The binder covers a patch of β-strands and adjoining loops on cytochrome-b5 reductase from Pentapetalae, represented here by what may be a single domain. Aliphatic side chains and threonines make up much of this surface, with lysines and tyrosines offering polar partners.

Target sequence: NVPNTPCVFLGCLDPEKFKDFKLVKRTQLSHNVAKFKFALPTPTSVLGLPIGQHISCRGKDSLNEDVVKPYTPTTLDSDVGYFELVIKMYPQGRMSQHFQVMCEGDYLAVKGPK

Starting minibinder, 69 residues: SEEEEEEESEVEKEIKEILIRVLKRIFKRNPYLRKKYGLDSDDDEEIDIFLRNMSIEILLDILNQIYID

In silico complex, binder last:
Amino acid sequence: NVPNTPCVFLGCLDPEKFKDFKLVKRTQLSHNVAKFKFALPTPTSVLGLPIGQHISCRGKDSLNEDVVKPYTPTTLDSDVGYFELVIKMYPQGRMSQHFQVMCEGDYLAVKGPK
Amino acid sequence: SEEEEEEESEVEKEIKEILIRVLKRIFKRNPYLRKKYGLDSDDDEEIDIFLRNMSIEILLDILNQIYID
């Protein structure tokens, strides 16, 4: 039996706590789909998300109430230093309301993997 | 312009490939989900072809529905 040595994970995520990641670029792909690029703490950091799993993102809806929704990044751990979300905006989606108003320099609270 | 459109097309292709990889892994593990979308088997190529026929927007809709369900 391998001793309880944790897998050496250079990942930035915490499955128990939300961490803030800075939005560094927003790219509109269509009228209702946009790509959001978030910086990791260092240029060599990895997010630490196994393919097929997801992250939980926390934001504020239009009533300034907390909302949490799962998302799957469109980047892999081989994309060091950042992660990206490609997000379809649903007109009445509460988390969509959060992303709609995010500007570069704003932070997104992220927890995972899950 | 043509250069920007070409660059966006390449970016869109990369995004779609990753979405297909993610969804294929989920579909292979979830027979109920496969049945929901009319797929009879966990055959990698069958699922791949099904997903490749969809736009990024529809692939995102599928992911969103999976997380709601």

All structures and outcomes here are computed rather than measured, so real binding may differ.

At the outset, the binder's helix 1 lies across target Val86, Thr74, Thr72 and Ile51. Its helix 4 covers target Val33, Lys88 and Tyr90, and the following loop reaches target His54 and Pro70. Each variant is compared with the baseline, the best design up to that point.

## Variant 1

L19F/I56K/E57F is strongly disfavored by the calculation. In the baseline, binder Leu19 rests on target Thr74, Ile56 grazes target Val86, and Glu57 forms a salt bridge with target Lys88. The variant cannot be placed reliably, so crowding and loss of the charge pair are only possible causes.

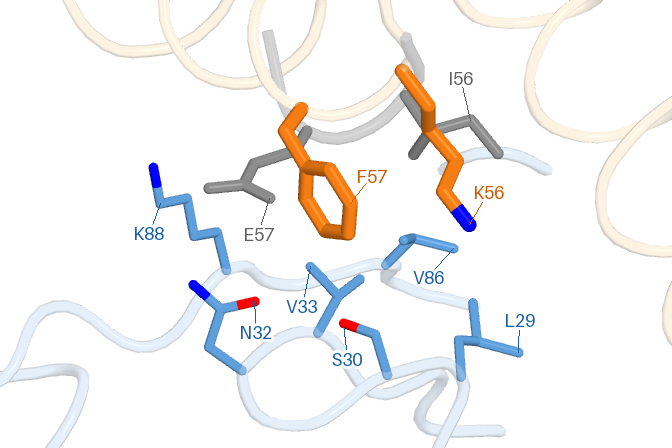
E57F and I56K overlaid on the earlier pose, with old side chains gray, new ones orange, and target residues, including Val86 and Lys88, blue. These views use one predicted model apiece and draw its polar contacts as dashes; the discussion ignores those that don't recur across predictions.

## Variant 2

I68S comes out far behind in the prediction. Binder Ile68, in the loop after helix 4, has no steady partner on the target, yet the serine variant has no dependable pose. The contacts do not explain this.

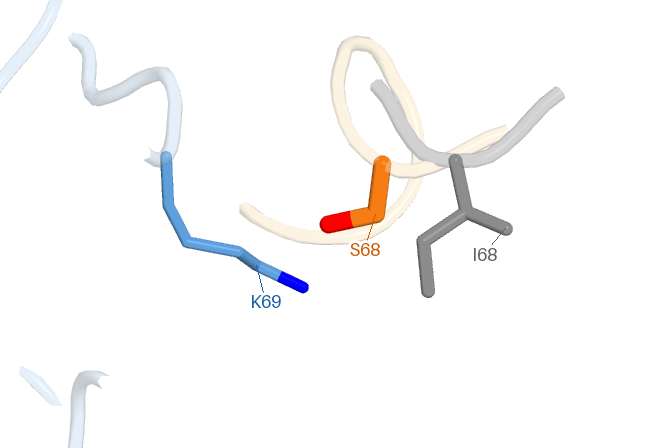
I68S beside target Lys69.

## Variant 3

With N64L, the design is predicted to bind much more weakly. Binder Asn64, on helix 4, hydrogen-bonds to target Lys69 and leans on Tyr90. Leucine is similar in size but lacks the amide, which may be why the complex becomes uncertain.

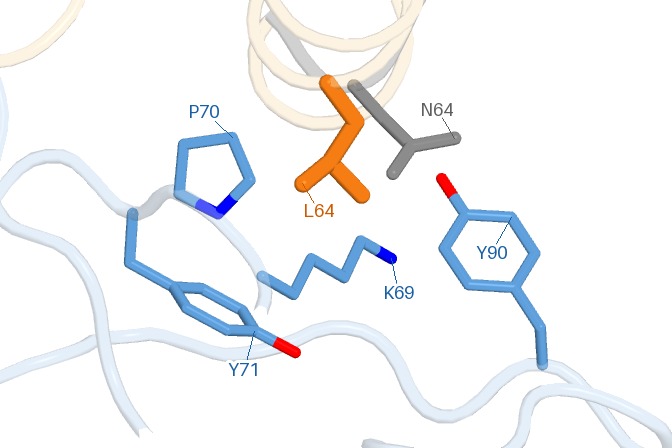
N64L overlaid on the earlier pose, near target Lys69, Tyr71 and Tyr90.

## Variant 4

E12Q/D48L/E57D/L60A is favored by the calculation and becomes the baseline. Binder Gln12 hydrogen-bonds to the backbone of target Leu29, which glutamate only brushed. Asp57 keeps the salt bridge to target Lys88 and adds a hydrogen bond to Asn32. Ala60 retains target Val33 but gives up Val86 and Lys88, while binder position 48, on helix 3, stays out of contact.

The pose also shifts, bringing binder Ile15, Leu19 and Val22 onto target Lys35, Val86 and Thr74, respectively. The smaller alanine may allow this reseating, but no substitution can be credited alone.

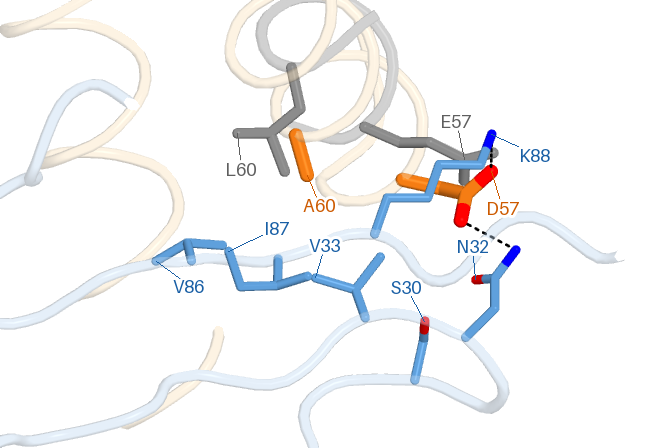
L60A and E57D with target Asn32, Val33, Val86 and Lys88.

## Variant 5

V22Q is far inferior by the score. Binder Val22, on helix 1, sits against target Thr74. A longer, polar side chain may fit poorly there, though the variant gives no trustworthy pose to inspect.

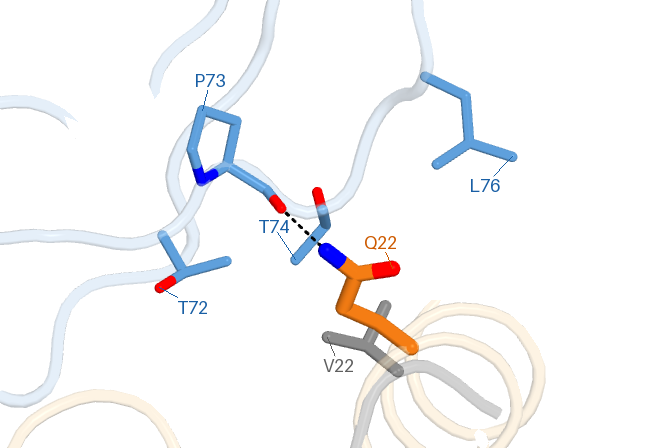
V22Q near target Thr72, Pro73 and Thr74.

## Variant 6

I56M/A60D/N64W/Q65I is computed to be highly unfavorable. In the baseline, binder Ile56 and Ala60 cover target Val33, and Gln65 hydrogen-bonds to target Tyr90. Binder Asn64 now lies against target Tyr71 and bonds to the backbone of Val86 and Lys88. No reliable pose emerges, plausibly because tryptophan cannot reproduce those bonds and aspartate puts charge against a valine.

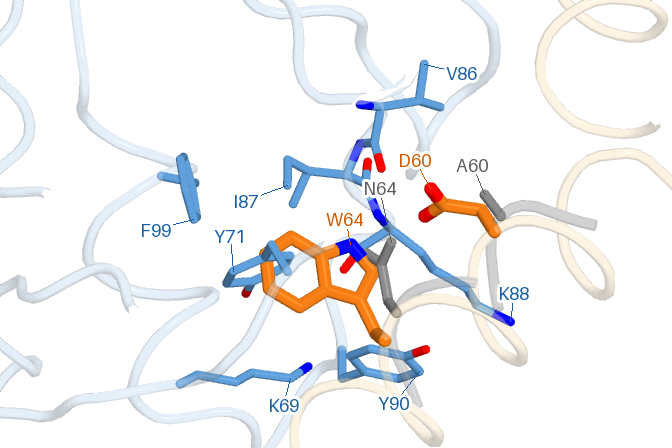
N64W and A60D overlaid on the earlier pose, with target Tyr71, Val86 and Lys88.

## Variant 7

R25K/D61Q/N64M/Y67S falls far behind in the prediction. Binder Lys25 sits closer to target Ile51 and Leu76, and Ser67 gains hydrogen bonds to target Thr72. However, Gln61 loses aspartate's salt bridge to target Lys88 and its bond to Tyr90, while Met64 loses the whole asparagine network. These helix 4 losses probably outweigh the gains.

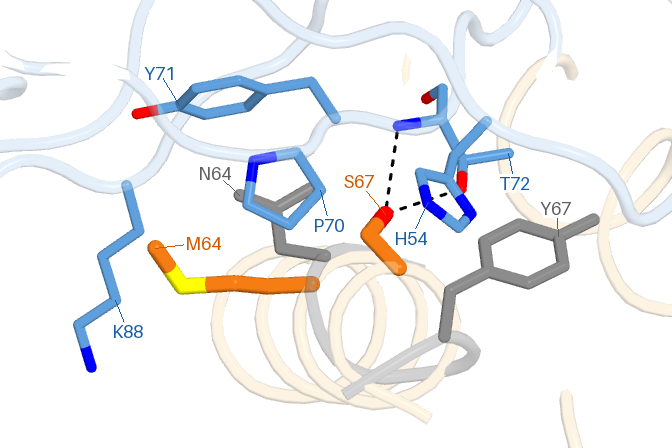
Y67S and N64M, with the old binder overlaid on the new pose, near target Pro70, Thr72 and Lys88.

## Variant 8

Q65N comes out ahead in the prediction and is carried forward. The shorter amide on helix 4 keeps its hydrogen bond to target Tyr90, although binder residues 61 and 65 both stop packing against that ring. Asparagine may make the bond with less flexibility to surrender, but the contacts alone do not explain the gain.

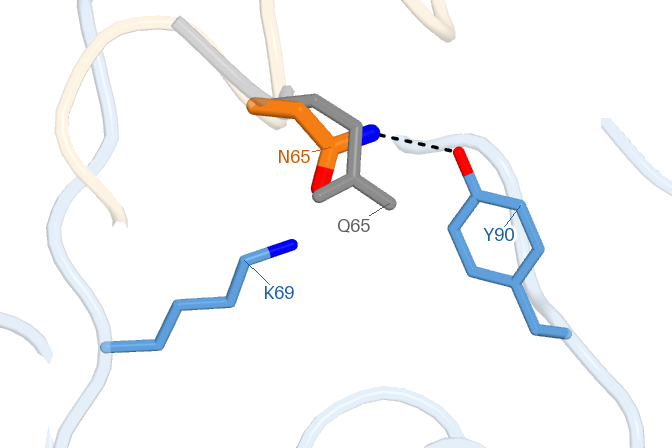
Q65N with target Lys69 and Tyr90.

## Variant 9

The calculation heavily disfavors D57E/L63H/N64W/Y67H. In the baseline, binder Asp57 makes only glancing contacts, Leu63 covers target Thr72, and Tyr67 lies against target His54 and Pro70. The variant's placement is uncertain. Losing binder Asn64 is again a likely cause, though the histidines may contribute.

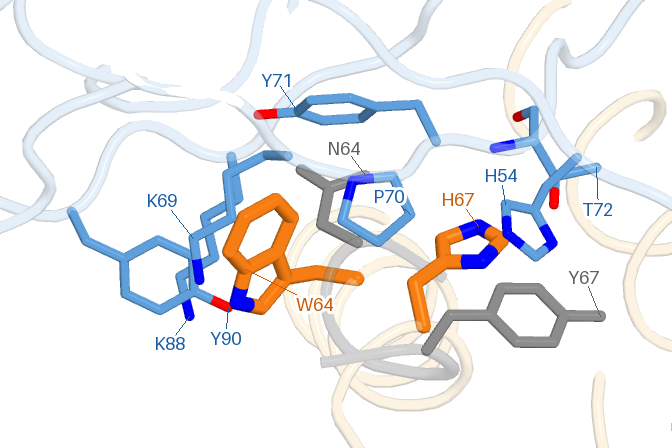
N64W and Y67H among target His54, Pro70, Tyr71 and Lys88.

## Variant 10

V22Q, made on the updated baseline, is predicted to bind more weakly. This time there is a pose: glutamine leaves target Thr74 for Thr72 and hydrogen-bonds to the Pro73 backbone. Binder Arg25 and Tyr67 also gain contacts, but apparently these do not repay the loss of a compact, nonpolar valine.

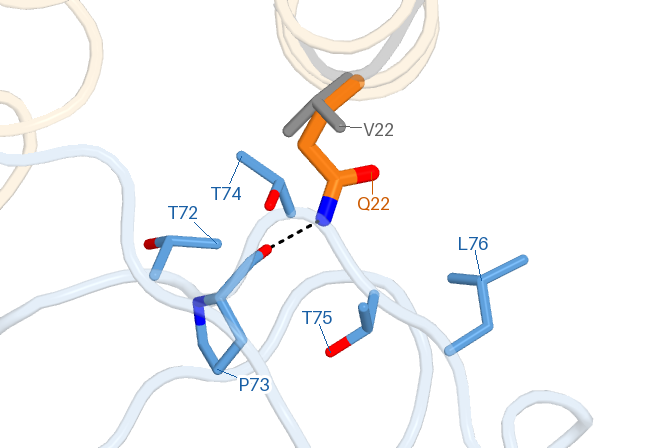
V22Q alongside target Thr72, Pro73, Thr74 and Leu76.

## Variant 11

By the score, I15Y/A60V/L63E/Y67Q is markedly inferior. Binder Ile15 ordinarily meets target Leu29 and Lys35, while the other three positions cover target Val33, Thr72, His54 and Pro70. Added bulk at 15 and 60, or polarity at 63 and 67, could spoil this packing, but there is no credible pose to distinguish them.

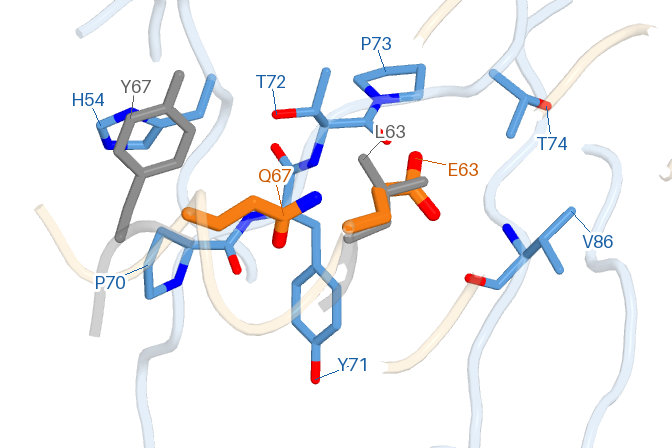
Y67Q and L63E with target His54, Pro70 and Thr72.

## Variant 12

L19M/M54V/I56L/N64D is computed to be very unfavorable. Binder Met19 stays on target Val86, Leu56 moves from target Val33 to Leu29, and loop position 54 remains out of contact. Binder Asp64 keeps only the backbone bond to target Lys88. Unlike asparagine, a charged aspartate side chain cannot donate hydrogen bonds, making it the leading suspect.

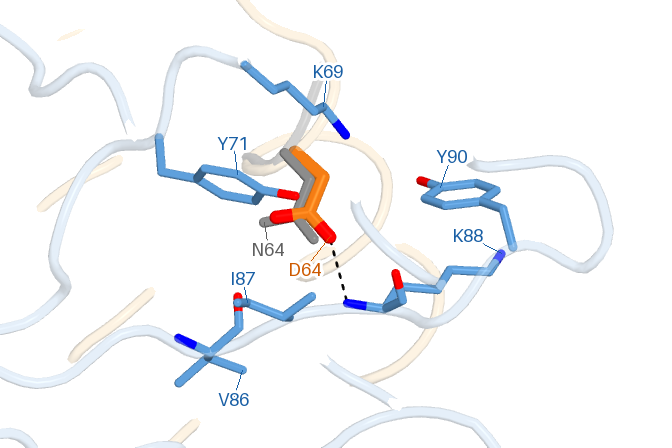
N64D with target Tyr71, Val86 and Lys88.

## Variant 13

I68S on the current baseline comes out about level in the prediction and is not kept. Isoleucine skims target Pro70, and serine skims Lys69 and Pro70. Such marginal contact fits a neutral result, suggesting that the earlier penalty depended on the starting background.

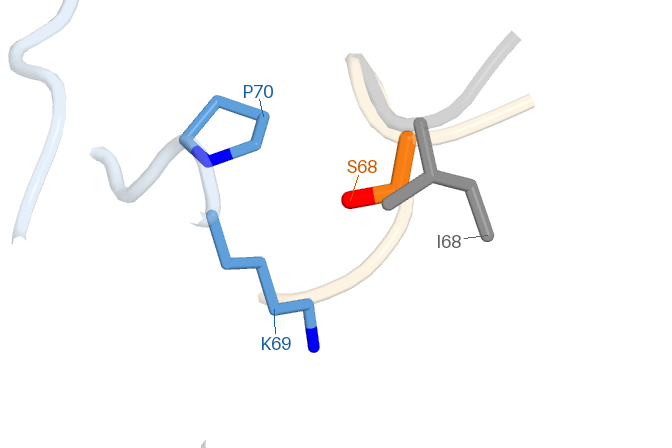
I68S near target Lys69 and Pro70.

## Variant 14

I15F/R25Y/R29E/L63S is predicted to bind far more weakly. Binder Phe15 retains target Leu29 and Lys35, and Tyr25 settles on target Ile51 and Gly52. But binder Glu29 loses arginine's contact with target Ile51, and Ser63 scarcely reaches target Thr72. Binder Leu19 and Ile56 also leave target Val86 and Val33, suggesting a general loosening of nonpolar packing.

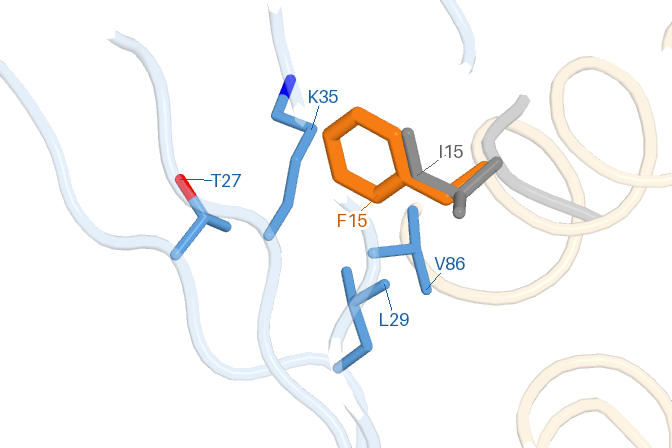
I15F with target Thr27, Leu29, Lys35 and Val86.

## Variant 15

Q12S/I15V/D57E is superior by the score and becomes the baseline. Binder Ser12 preserves the backbone bond to target Leu29, and Val15 keeps that leucine while exchanging target Lys35 for Val86. Glu57 hydrogen-bonds to target Ser30 and rests on Val33, where aspartate had become only loosely engaged. Binder Ile56 moves from target Val33 to Leu29. Longer reach at 57 and less bulk at 15 may both help, but neither is isolated.

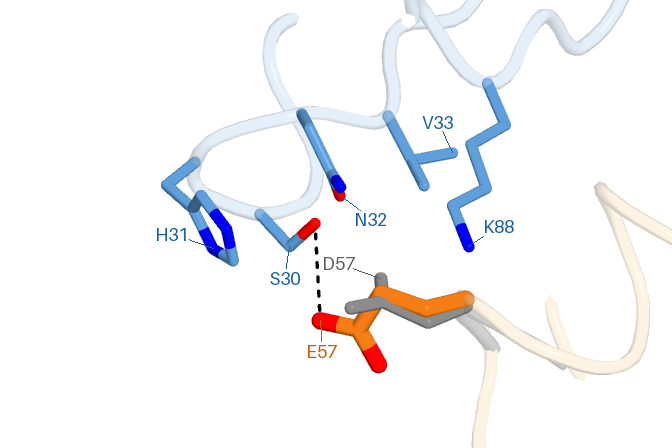
D57E with target Ser30, Asn32, Val33 and Lys88.

## Variant 16

V11Y/L19S/Y67S is strongly disfavored by the calculation. Binder Tyr11 replaces a glancing valine and hydrogen-bonds to target Thr27 and Lys35, while Ser67 keeps tyrosine's partners and bonds to target Thr72. However, Ser19 hardly reaches target Val86, binder Val15 leaves it too, and binder Leu63 leaves target Thr72. The added polar contacts seem unable to replace that packing.

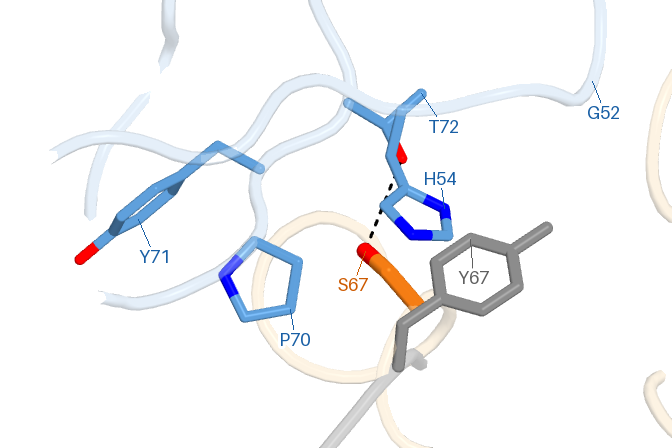
Y67S with target His54, Pro70 and Thr72.

## The resulting design

The best design is variant 15, which comes out far ahead of the start in the prediction and has a confidently modelled interface. Its net substitutions are E12S/I15V/D48L/L60A/Q65N, with position 57 back at glutamate.

Final sequence: SEEEEEEESEVSKEVKEILIRVLKRIFKRNPYLRKKYGLDSDDDEEILIFLRNMSIEILADILNNIYID

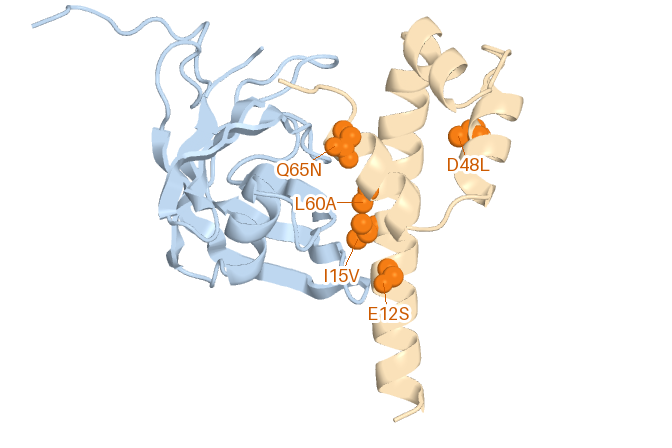
The final complex, with the target pale blue, the binder pale orange, and side chains that differ from the start as orange spheres.

The predictions favor compact nonpolar side chains over the target's strands. Binder Val15, Leu19 and Ile56 together cover target Leu29 and Val86, while binder Ile18, Ala60 and Leu63 meet target Thr74, Val33 and Thr72, respectively. The ring of binder Tyr67 extends this cover to target His54 and Pro70.

They also favor precisely placed polar groups, most clearly binder Asn64, whose amide can both donate and accept bonds at the target backbone. Every variant replacing it falls far behind. Binder Asp61 and Asn65 bond to target Tyr90, with asparagine preferred over glutamine at 65, while binder Ser12 and Glu57 engage the target's Leu29 backbone and Ser30.

The calculations argue against glutamine at binder position 22 and, on evidence from combined substitutions only, against aromatics at 15, polar residues at 19 or 63, and added bulk or charge at 60. Extra hydrogen bonds are generally not favored when they come at the cost of the Asn64 network or the nonpolar cover over target Val86.